How does a binder grip a surface where greasy side chains and backbone hydrogen-bonding groups lie between a cluster of arginines and exposed aspartates? That is the problem posed by this site on the release factor glutamine methyltransferase of Rhodococcus. All structures and binding outcomes here come from computation, not measurement.

Target sequence: MLLRLPGVYPPQADTWLLAQVLASQKLGPRSRVLDLCTGTGALSLGALAAGAGRVTAVDLSRRARLNTRLNAAMHRRSIRVVRAAT

Starting minibinder, 94 residues: MKEVKFEVESKNYDKIFSETVKEFSKVVFEYGEEIKKGAQAIVYSDKKGDEIYARIFLSSEKIAKILAKAFKKVVEKNGLKFEEEDIKEVKVNN

Folding the sequences together gives this model.
Amino acid sequence: MLLRLPGVYPPQADTWLLAQVLASQKLGPRSRVLDLCTGTGALSLGALAAGAGRVTAVDLSRRARLNTRLNAAMHRRSIRVVRAAT
Amino acid sequence: MKEVKFEVESKNYDKIFSETVKEFSKVVFEYGEEIKKGAQAIVYSDKKGDEIYARIFLSSEKIAKILAKAFKKVVEKNGLKFEEEDIKEVKVNN
């Protein structure tokens, strides 16, 4: 189940396509994935499910970062969430 | 879906990743509205033997070039040797 807070950019068709691409990779405990403009964290969760050892999610939106932390908690996963900054 | 691939030799995997996060954070800050219309993931794989494969998966060639430039900046700042491959179309396995 994926929560989406009001104002958070929803997963797109390309989000799900890329999740499928990651599932076809040989990801493992030493793989690290960087998810840019994570929104809800959908792709980040997909990367962990594909076997990635560590996922970092970047977003400028505070609401998106909160949404990602909530989805990570619901799925009992750890995602490092970073604010985009100059 | 497109892929840009870099191969980099480094014993400082964690450092390169951390610096990449910083540089890519700047790109998100400047281009976030365009980036969020597509999907982007950067996959770092560490083979034992100190190689870093950075694979950038994008739906936008413009953003791919910007992210590739940002990654090259990290690699060059650290005096690292790298190989960059042409942008390739990626198929999804069923």

Each variant is made from the best design so far, called the incumbent. Residues belong to the binder unless identified as the target's.

Is Phe17Ser/Val28Ala/Tyr44Ile predicted to bind less or more avidly than the starting design? Phe17 rests against target Arg32, Tyr44 pairs with that arginine's backbone, and Val28 nestles among target Leu36, Cys37, Val58 and Ala84.

Prediction: Far less avidly. Ile44 keeps the backbone bond, but Ser17 and Ala28, both in the first helix, only graze the target, and Ser25 loses its hydrogen bonds. Underfilling the hydrophobic patch probably loosens this helix.

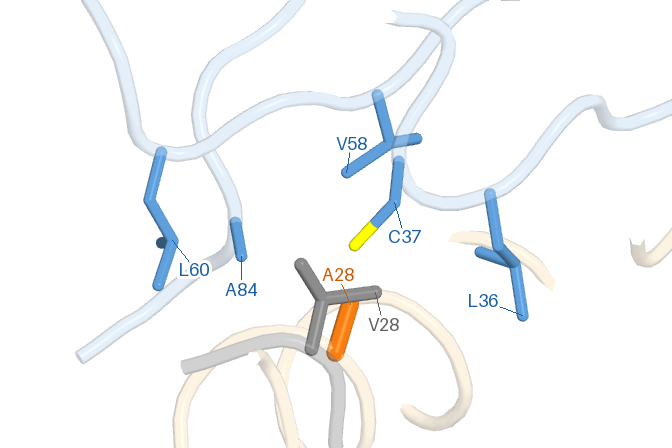
Val28Ala beside target Leu36, Val58 and Ala84, with the old side chain gray, the new one orange and target residues blue. Dashes in these pictures mark polar contacts in a single prediction; the description keeps to bonds found in a majority of the models.

Is Lys26Leu/Phe57Tyr/Leu67Met expected to leave binding intact? Lys26 touches target Thr86, Phe57 meets target Leu18 and Val21, and Leu67 meets target Leu36.

Prediction: No, it impairs binding severely. Tyr57 and Met67 keep the same partners, while Leu26 loses contact and Val28 and Phe29 leave target Ala84. These modest changes do not readily explain so large a drop.

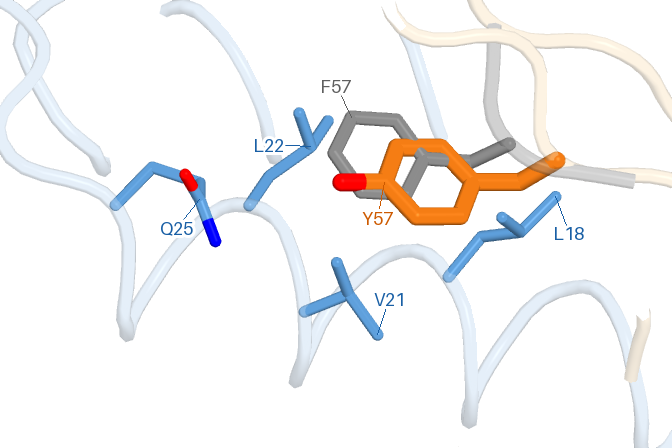
Phe57Tyr beside target Leu18, Val21, Leu22 and Gln25.

Is Tyr44Ile/Asp46Gln/Arg55Lys modelled as affinity-enhancing, affinity-reducing or affinity-neutral? On the second strand, Tyr44 pairs with the backbone of target Arg32 and Asp46 forms a salt bridge with target Arg30. On the third, Arg55 hydrogen-bonds to target Gln25.

Prediction: Affinity-enhancing, and this variant becomes the incumbent. Ile44 and Lys55 preserve the old bonds, Gln46 trades the salt bridge for backbone pairing with target Arg30, and Gln40 pairs with target Leu36. A longer seam between binder and target strands may explain the gain.

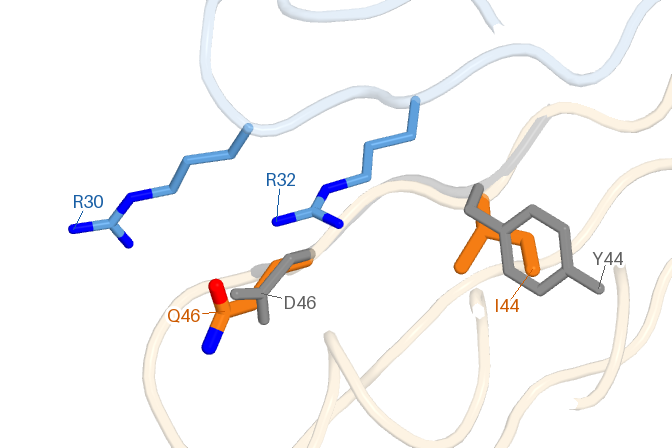
Tyr44Ile/Asp46Gln beside target Arg30 and Arg32.

Does Phe17Glu/Ser45Ala/Lys47Glu, as modelled, give the target a stronger partner than the incumbent? Phe17 lies across target Arg32, Val33, Leu34 and Thr56, Ser45 hydrogen-bonds to target Ser31, and Lys47 hardly reaches target Arg30.

Prediction: Yes, a stronger partner, and the edits carry forward. Glu17 forms salt bridges with target Arg32 and Arg54, and Glu47 with target Arg30 and Arg32. Ala45 and Glu47 also pair with the target's backbone. Carboxylates plausibly suit this arginine cluster better than an aromatic ring and a lysine.

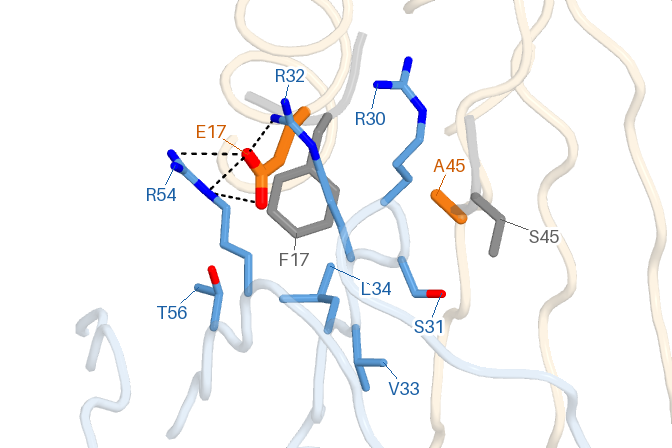
Phe17Glu/Ser45Ala beside target Ser31, Arg32 and Arg54.

Suppose I am considering Leu58Ser/Ser59Lys/Glu83Lys: is it expected to bind better or worse than the incumbent? Ser59, in a loop, brushes target Asp14, while Leu58 and Glu83 make no lasting contact.

Prediction: Better; binding improves and the edits stay. Lys59 lies against target Asp14 and Leu17, whereas Ser58 and Lys83 remain off the interface. Lysine's long, positively tipped chain may suit that acidic and greasy spot, though its contribution is not isolated.

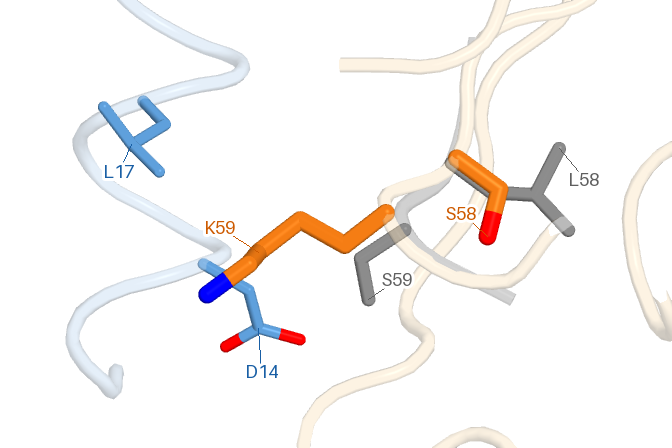
Leu58Ser/Ser59Lys with target Asp14 and Leu17.

Is Val28Leu/Ala41Gly/Gln46Ser computed to bind less or more avidly than the incumbent? Val28 occupies the patch around target Val58, Ala41 pairs with the backbone of target Leu36, and Gln46 hydrogen-bonds to target Lys26 and Ser31.

Prediction: Much less avidly. Leu28 additionally reaches target Leu60, Gly41 keeps its backbone bond, and Ser46 holds only target Ser31. Val21 and Lys26 lose contacts, so the larger leucine may displace the helix, while glycine may slacken the strand.

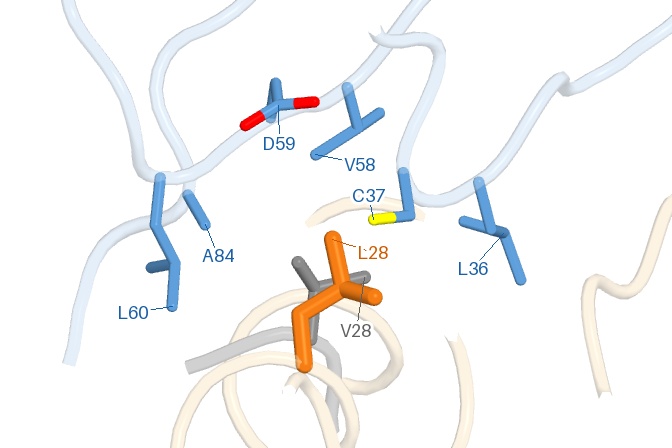
Val28Leu beside target Leu36, Cys37, Val58, Leu60 and Ala84.

Is predicted binding preserved with Ser25Asn/Gln40Met/Lys59Glu? Ser25 bonds to the backbone of target Arg83 and Ala85, the loop residue Gln40 bonds to target Asp14, Thr15 and Asp35, and Lys59 touches target Asp14 and Leu17.

Prediction: No, it is greatly impaired. The binder shifts position, Asn25 lacks the bond to target Arg83, and Met40 offers packing in place of hydrogen bonds. Glu59 brings negative charge close to target Asp14, so repulsion probably compounds the lost bonds.

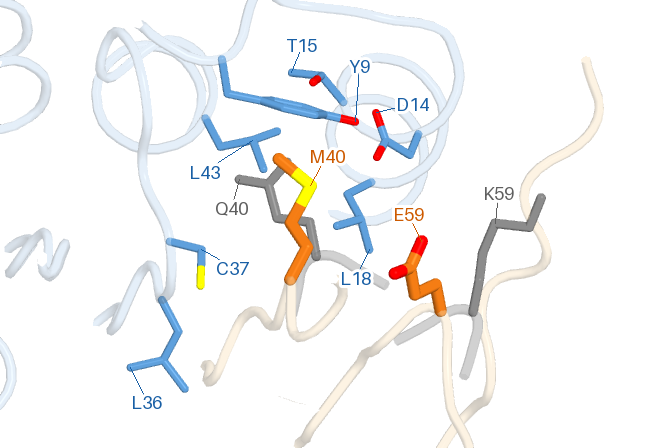
Gln40Met/Lys59Glu beside target Asp14, Thr15 and Leu18.

How should the computed effect of Ser25Met/Glu47Asp/Leu67Gly be categorised: affinity-enhancing, reducing or neutral? Ser25 bonds to target Arg83 and Ala85, Glu47 holds target Arg30 by backbone pairing and a salt bridge, and Leu67 reaches from the second helix to target Leu36.

Prediction: Strongly affinity-reducing. Met25 exchanges hydrogen bonds for packing around target Val58 and Leu60, Asp47 merely touches target Arg30, and Gly67 loses contact. The missing bonds likely matter, and glycine may also destabilise its helix.

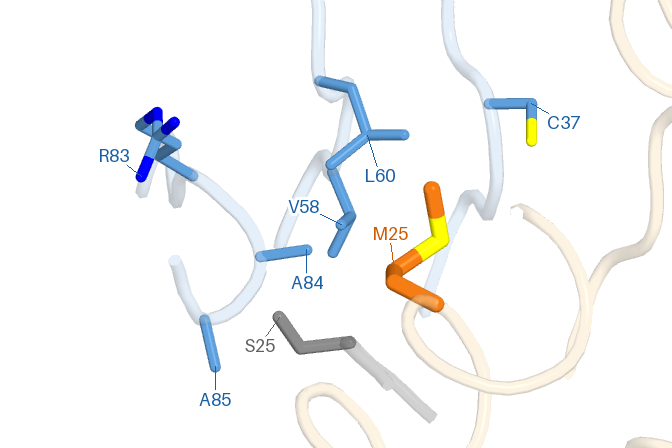
Ser25Met beside target Val58, Leu60, Arg83 and Ala85.

Would Ile35Leu/Ala41Arg/Glu47Trp be expected to make a stronger partner than the incumbent? Ile35 touches target Cys37, Ala41 pairs with target Leu36, and Glu47 engages both the backbone and the charge of target Arg30.

Prediction: No, a weaker one. Leu35 keeps its contact and Trp47 retains only the backbone bond. Arg41 leans on target Cys37 and no longer pairs with target Leu36, suggesting that bulk disturbs this end of the strand.

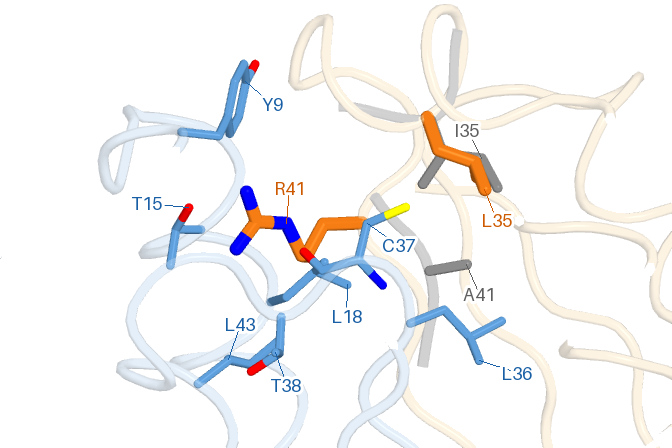
Ile35Leu/Ala41Arg beside target Tyr9, Leu36 and Cys37.

Before I order Phe29Leu/Ala39Arg/Ala41Val, is it predicted to bind better or worse than the incumbent? Phe29 covers target Leu60 and Ala84 through Thr86, while Ala39 and Ala41 make backbone hydrogen bonds to target Asp14 and Leu36, respectively.

Prediction: Worse; binding drops sharply. Val41 keeps its bond, but neither Leu29 nor Arg39 holds the target, and the binder sits differently. Losing the broad aromatic contact and the loop's bond may unseat it.

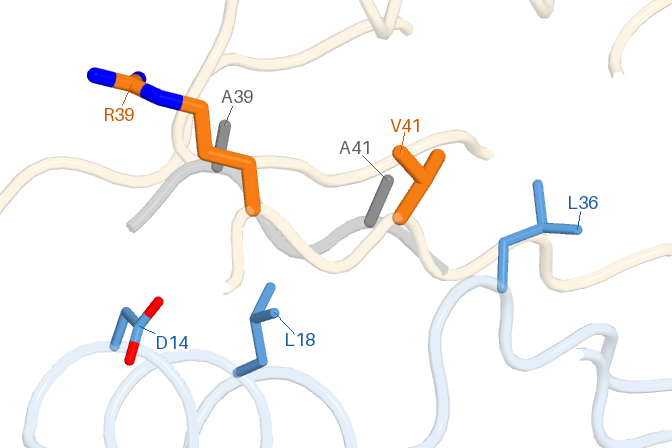
Ala39Arg/Ala41Val with target Asp14, Leu18 and Leu36.

Is the target predicted to be bound less or more avidly by Asp14Glu/Phe24Leu/Ala39Gly than by the incumbent? Binder Asp14 forms salt bridges with target Arg32 and Arg54, Phe24 rests on target Leu34 and Leu36, and Ala39 bonds to target Asp14.

Prediction: About equally avidly, so the incumbent stays. Glu14 loses the salt bridges, Leu24 touches only target Leu34, and Gly39 just skims target Asp14. Glu47 also loses its bridge to target Arg30. These contacts appear dispensable here, perhaps because Glu17 still serves the arginine cluster.

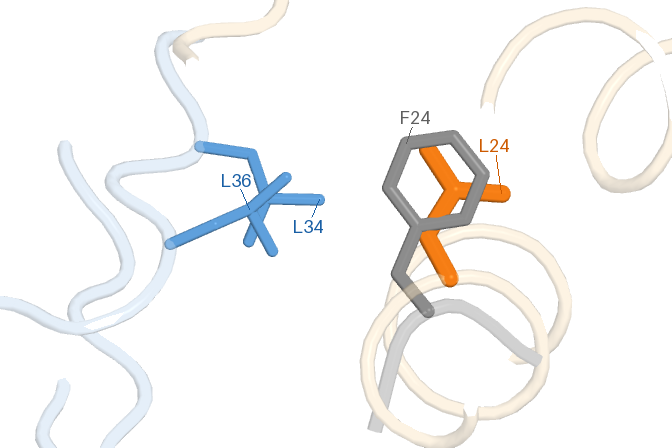
Phe24Leu beside target Leu34 and Leu36.

Does Gln40Met/Ala41Leu/Glu47Gln leave modelled binding intact? Gln40 hydrogen-bonds to target Asp14, Thr15 and Asp35, Ala41 pairs with target Leu36, and Glu47 holds target Arg30.

Prediction: No, it impairs binding badly. Leu41 keeps its bond and adds packing, but Met40 simply rests on target Asp14 and Leu18, and Gln47 disengages. Extra hydrophobic contact apparently cannot replace polar anchors at both ends of the strand.

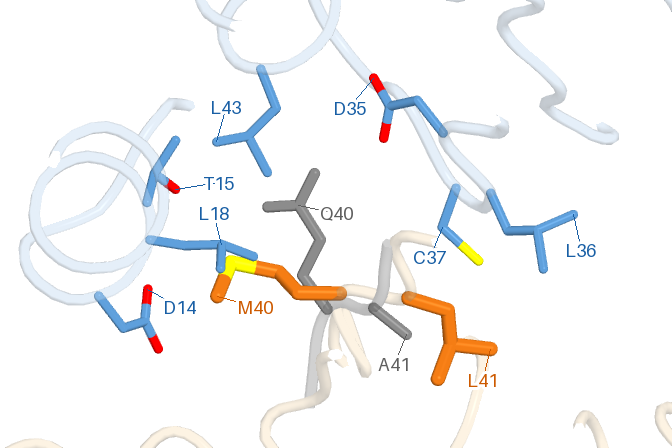
Gln40Met/Ala41Leu beside target Asp14, Leu18, Asp35 and Leu36.

Is Phe24Ala/Gln40Lys/Tyr53His computed to be affinity-enhancing, affinity-reducing or affinity-neutral? Phe24 contacts target Leu34 and Leu36, Gln40 bonds to target Asp14, Thr15 and Asp35, and Tyr53 lies off the interface.

Prediction: Affinity-enhancing, giving a new incumbent. Lys40 forms a salt bridge with target Asp35, bonds to the backbone of target Leu36 and Cys37, and runs alongside target Leu18 and Leu43. Ala24 makes little contact and His53 none. Lysine's fit to this partly greasy, partly acidic pocket is the likeliest explanation, although the edits are not tested separately.

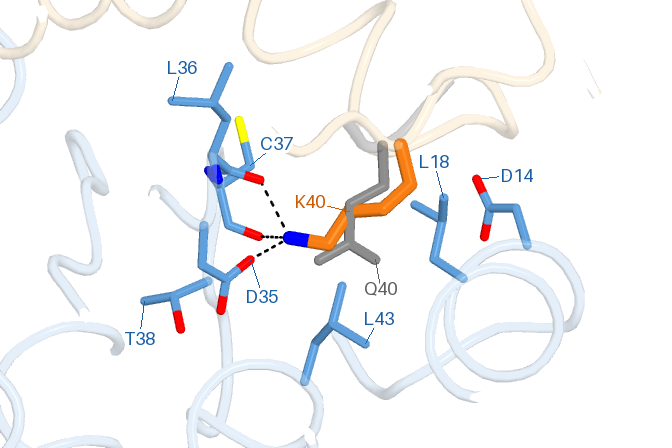
Gln40Lys beside target Leu18, Asp35, Leu36, Cys37 and Leu43.

Is the target expected to find a stronger partner in Ile42Arg/Ala45Met/Lys55Gln than in the incumbent? Ile42 sits among target Leu18, Leu22 and Leu43, Ala45 pairs with target Arg32, and Lys55 bonds to target Gln25.

Prediction: No, a far weaker one. Met45 and Gln55 keep those bonds, but Arg42 takes over the salt bridge to target Asp35 from Lys40, and the loop loses backbone bonds to target Asp14. Arginine probably competes with the lysine while putting charge among leucines.

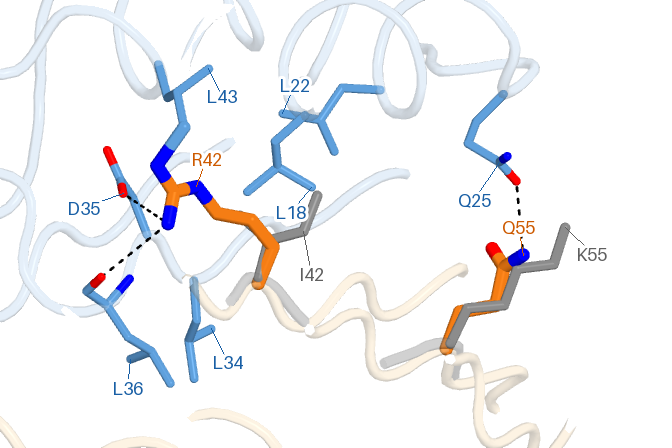
Ile42Arg/Lys55Gln beside target Leu18, Gln25, Asp35 and Leu43.

If I choose Asp14Gln/Lys36Trp/Asn93Val, is predicted binding better or worse than the incumbent's? Binder Asp14 forms a salt bridge with target Arg32, Lys36 lies against target Tyr9 and Cys37, and Asn93 grazes target Gln20.

Prediction: Much worse. Gln14 loses the bridge, Trp36 touches only target Tyr9, and Val93 remains marginal. Because position 14 loses its bridges harmlessly in an earlier variant, suspicion falls on the bulky tryptophan, but the contacts leave the size of the drop unexplained.

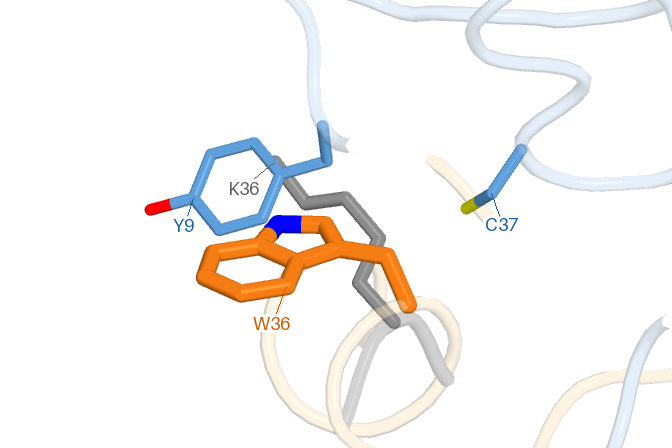
Lys36Trp beside target Tyr9 and Cys37.

Is Lys40Asn/Ala41Gly/Phe57Ser expected to bind less or more avidly than the incumbent? Lys40 reaches into the pocket at target Asp35, Ala41 pairs with target Leu36, and Phe57 rests on target Val21 and Gln25.

Prediction: Far less avidly. Gly41 keeps its bond, but the short, neutral Asn40 loses the salt bridge and the bonds to target Leu36 and Cys37, and Ser57 scarcely reaches the target's helix. Both the vacated pocket and the missing ring probably contribute.

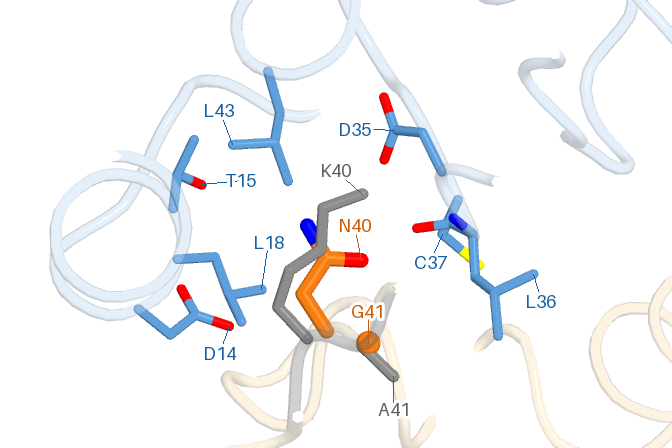
Lys40Asn/Ala41Gly beside target Asp14, Leu18, Asp35 and Leu36.

The best design overall is the incumbent established by Phe24Ala/Gln40Lys/Tyr53His. It also carries Tyr44Ile/Asp46Gln/Arg55Lys, Phe17Glu/Ser45Ala/Lys47Glu and Leu58Ser/Ser59Lys/Glu83Lys. It is predicted to bind far better than the start, and its interface is modelled with confidence.

Final sequence: MKEVKFEVESKNYDKIESETVKEASKVVFEYGEEIKKGAKAIVIAQEKGDEIHAKIFSKSEKIAKILAKAFKKVVEKNGLKFKEEDIKEVKVNN

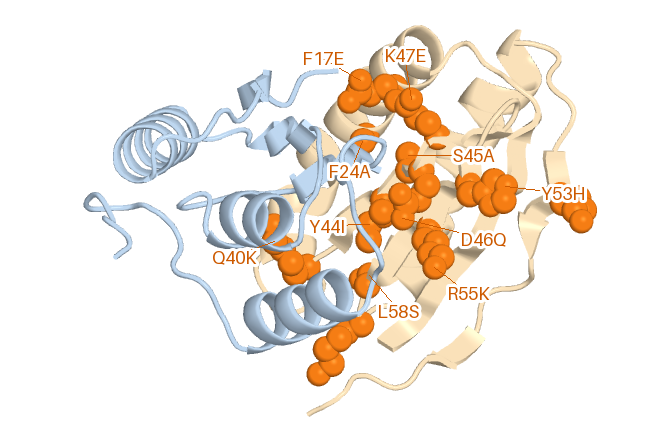
The final complex, with the target pale blue, the binder pale orange and side chains that differ from the start as orange spheres.

What does this target want from a binder? Since edits come in groups, preferences at single positions are inferences. The predictions favor a strand whose backbone at positions 41, 43, 45 and 47 pairs with target Leu36, Leu34, Arg32 and Arg30. Around it they favor complementary charges: glutamates at 17 and 47 facing the arginines, lysine at 40 reaching target Asp35, and lysine at 59 near target Asp14 and Leu17. They also favor keeping Val28, Phe29, Ile42, Phe57 and Leu67 on hydrophobic surfaces, and a small hydrogen-bonding serine at 25, while position 24 can do without its ring.

The predictions disfavor variants that resize Val28, replace Ala41 with glycine or something bulkier, put methionine or asparagine at 40, place an acid at 59, or introduce a competing positive charge at 42.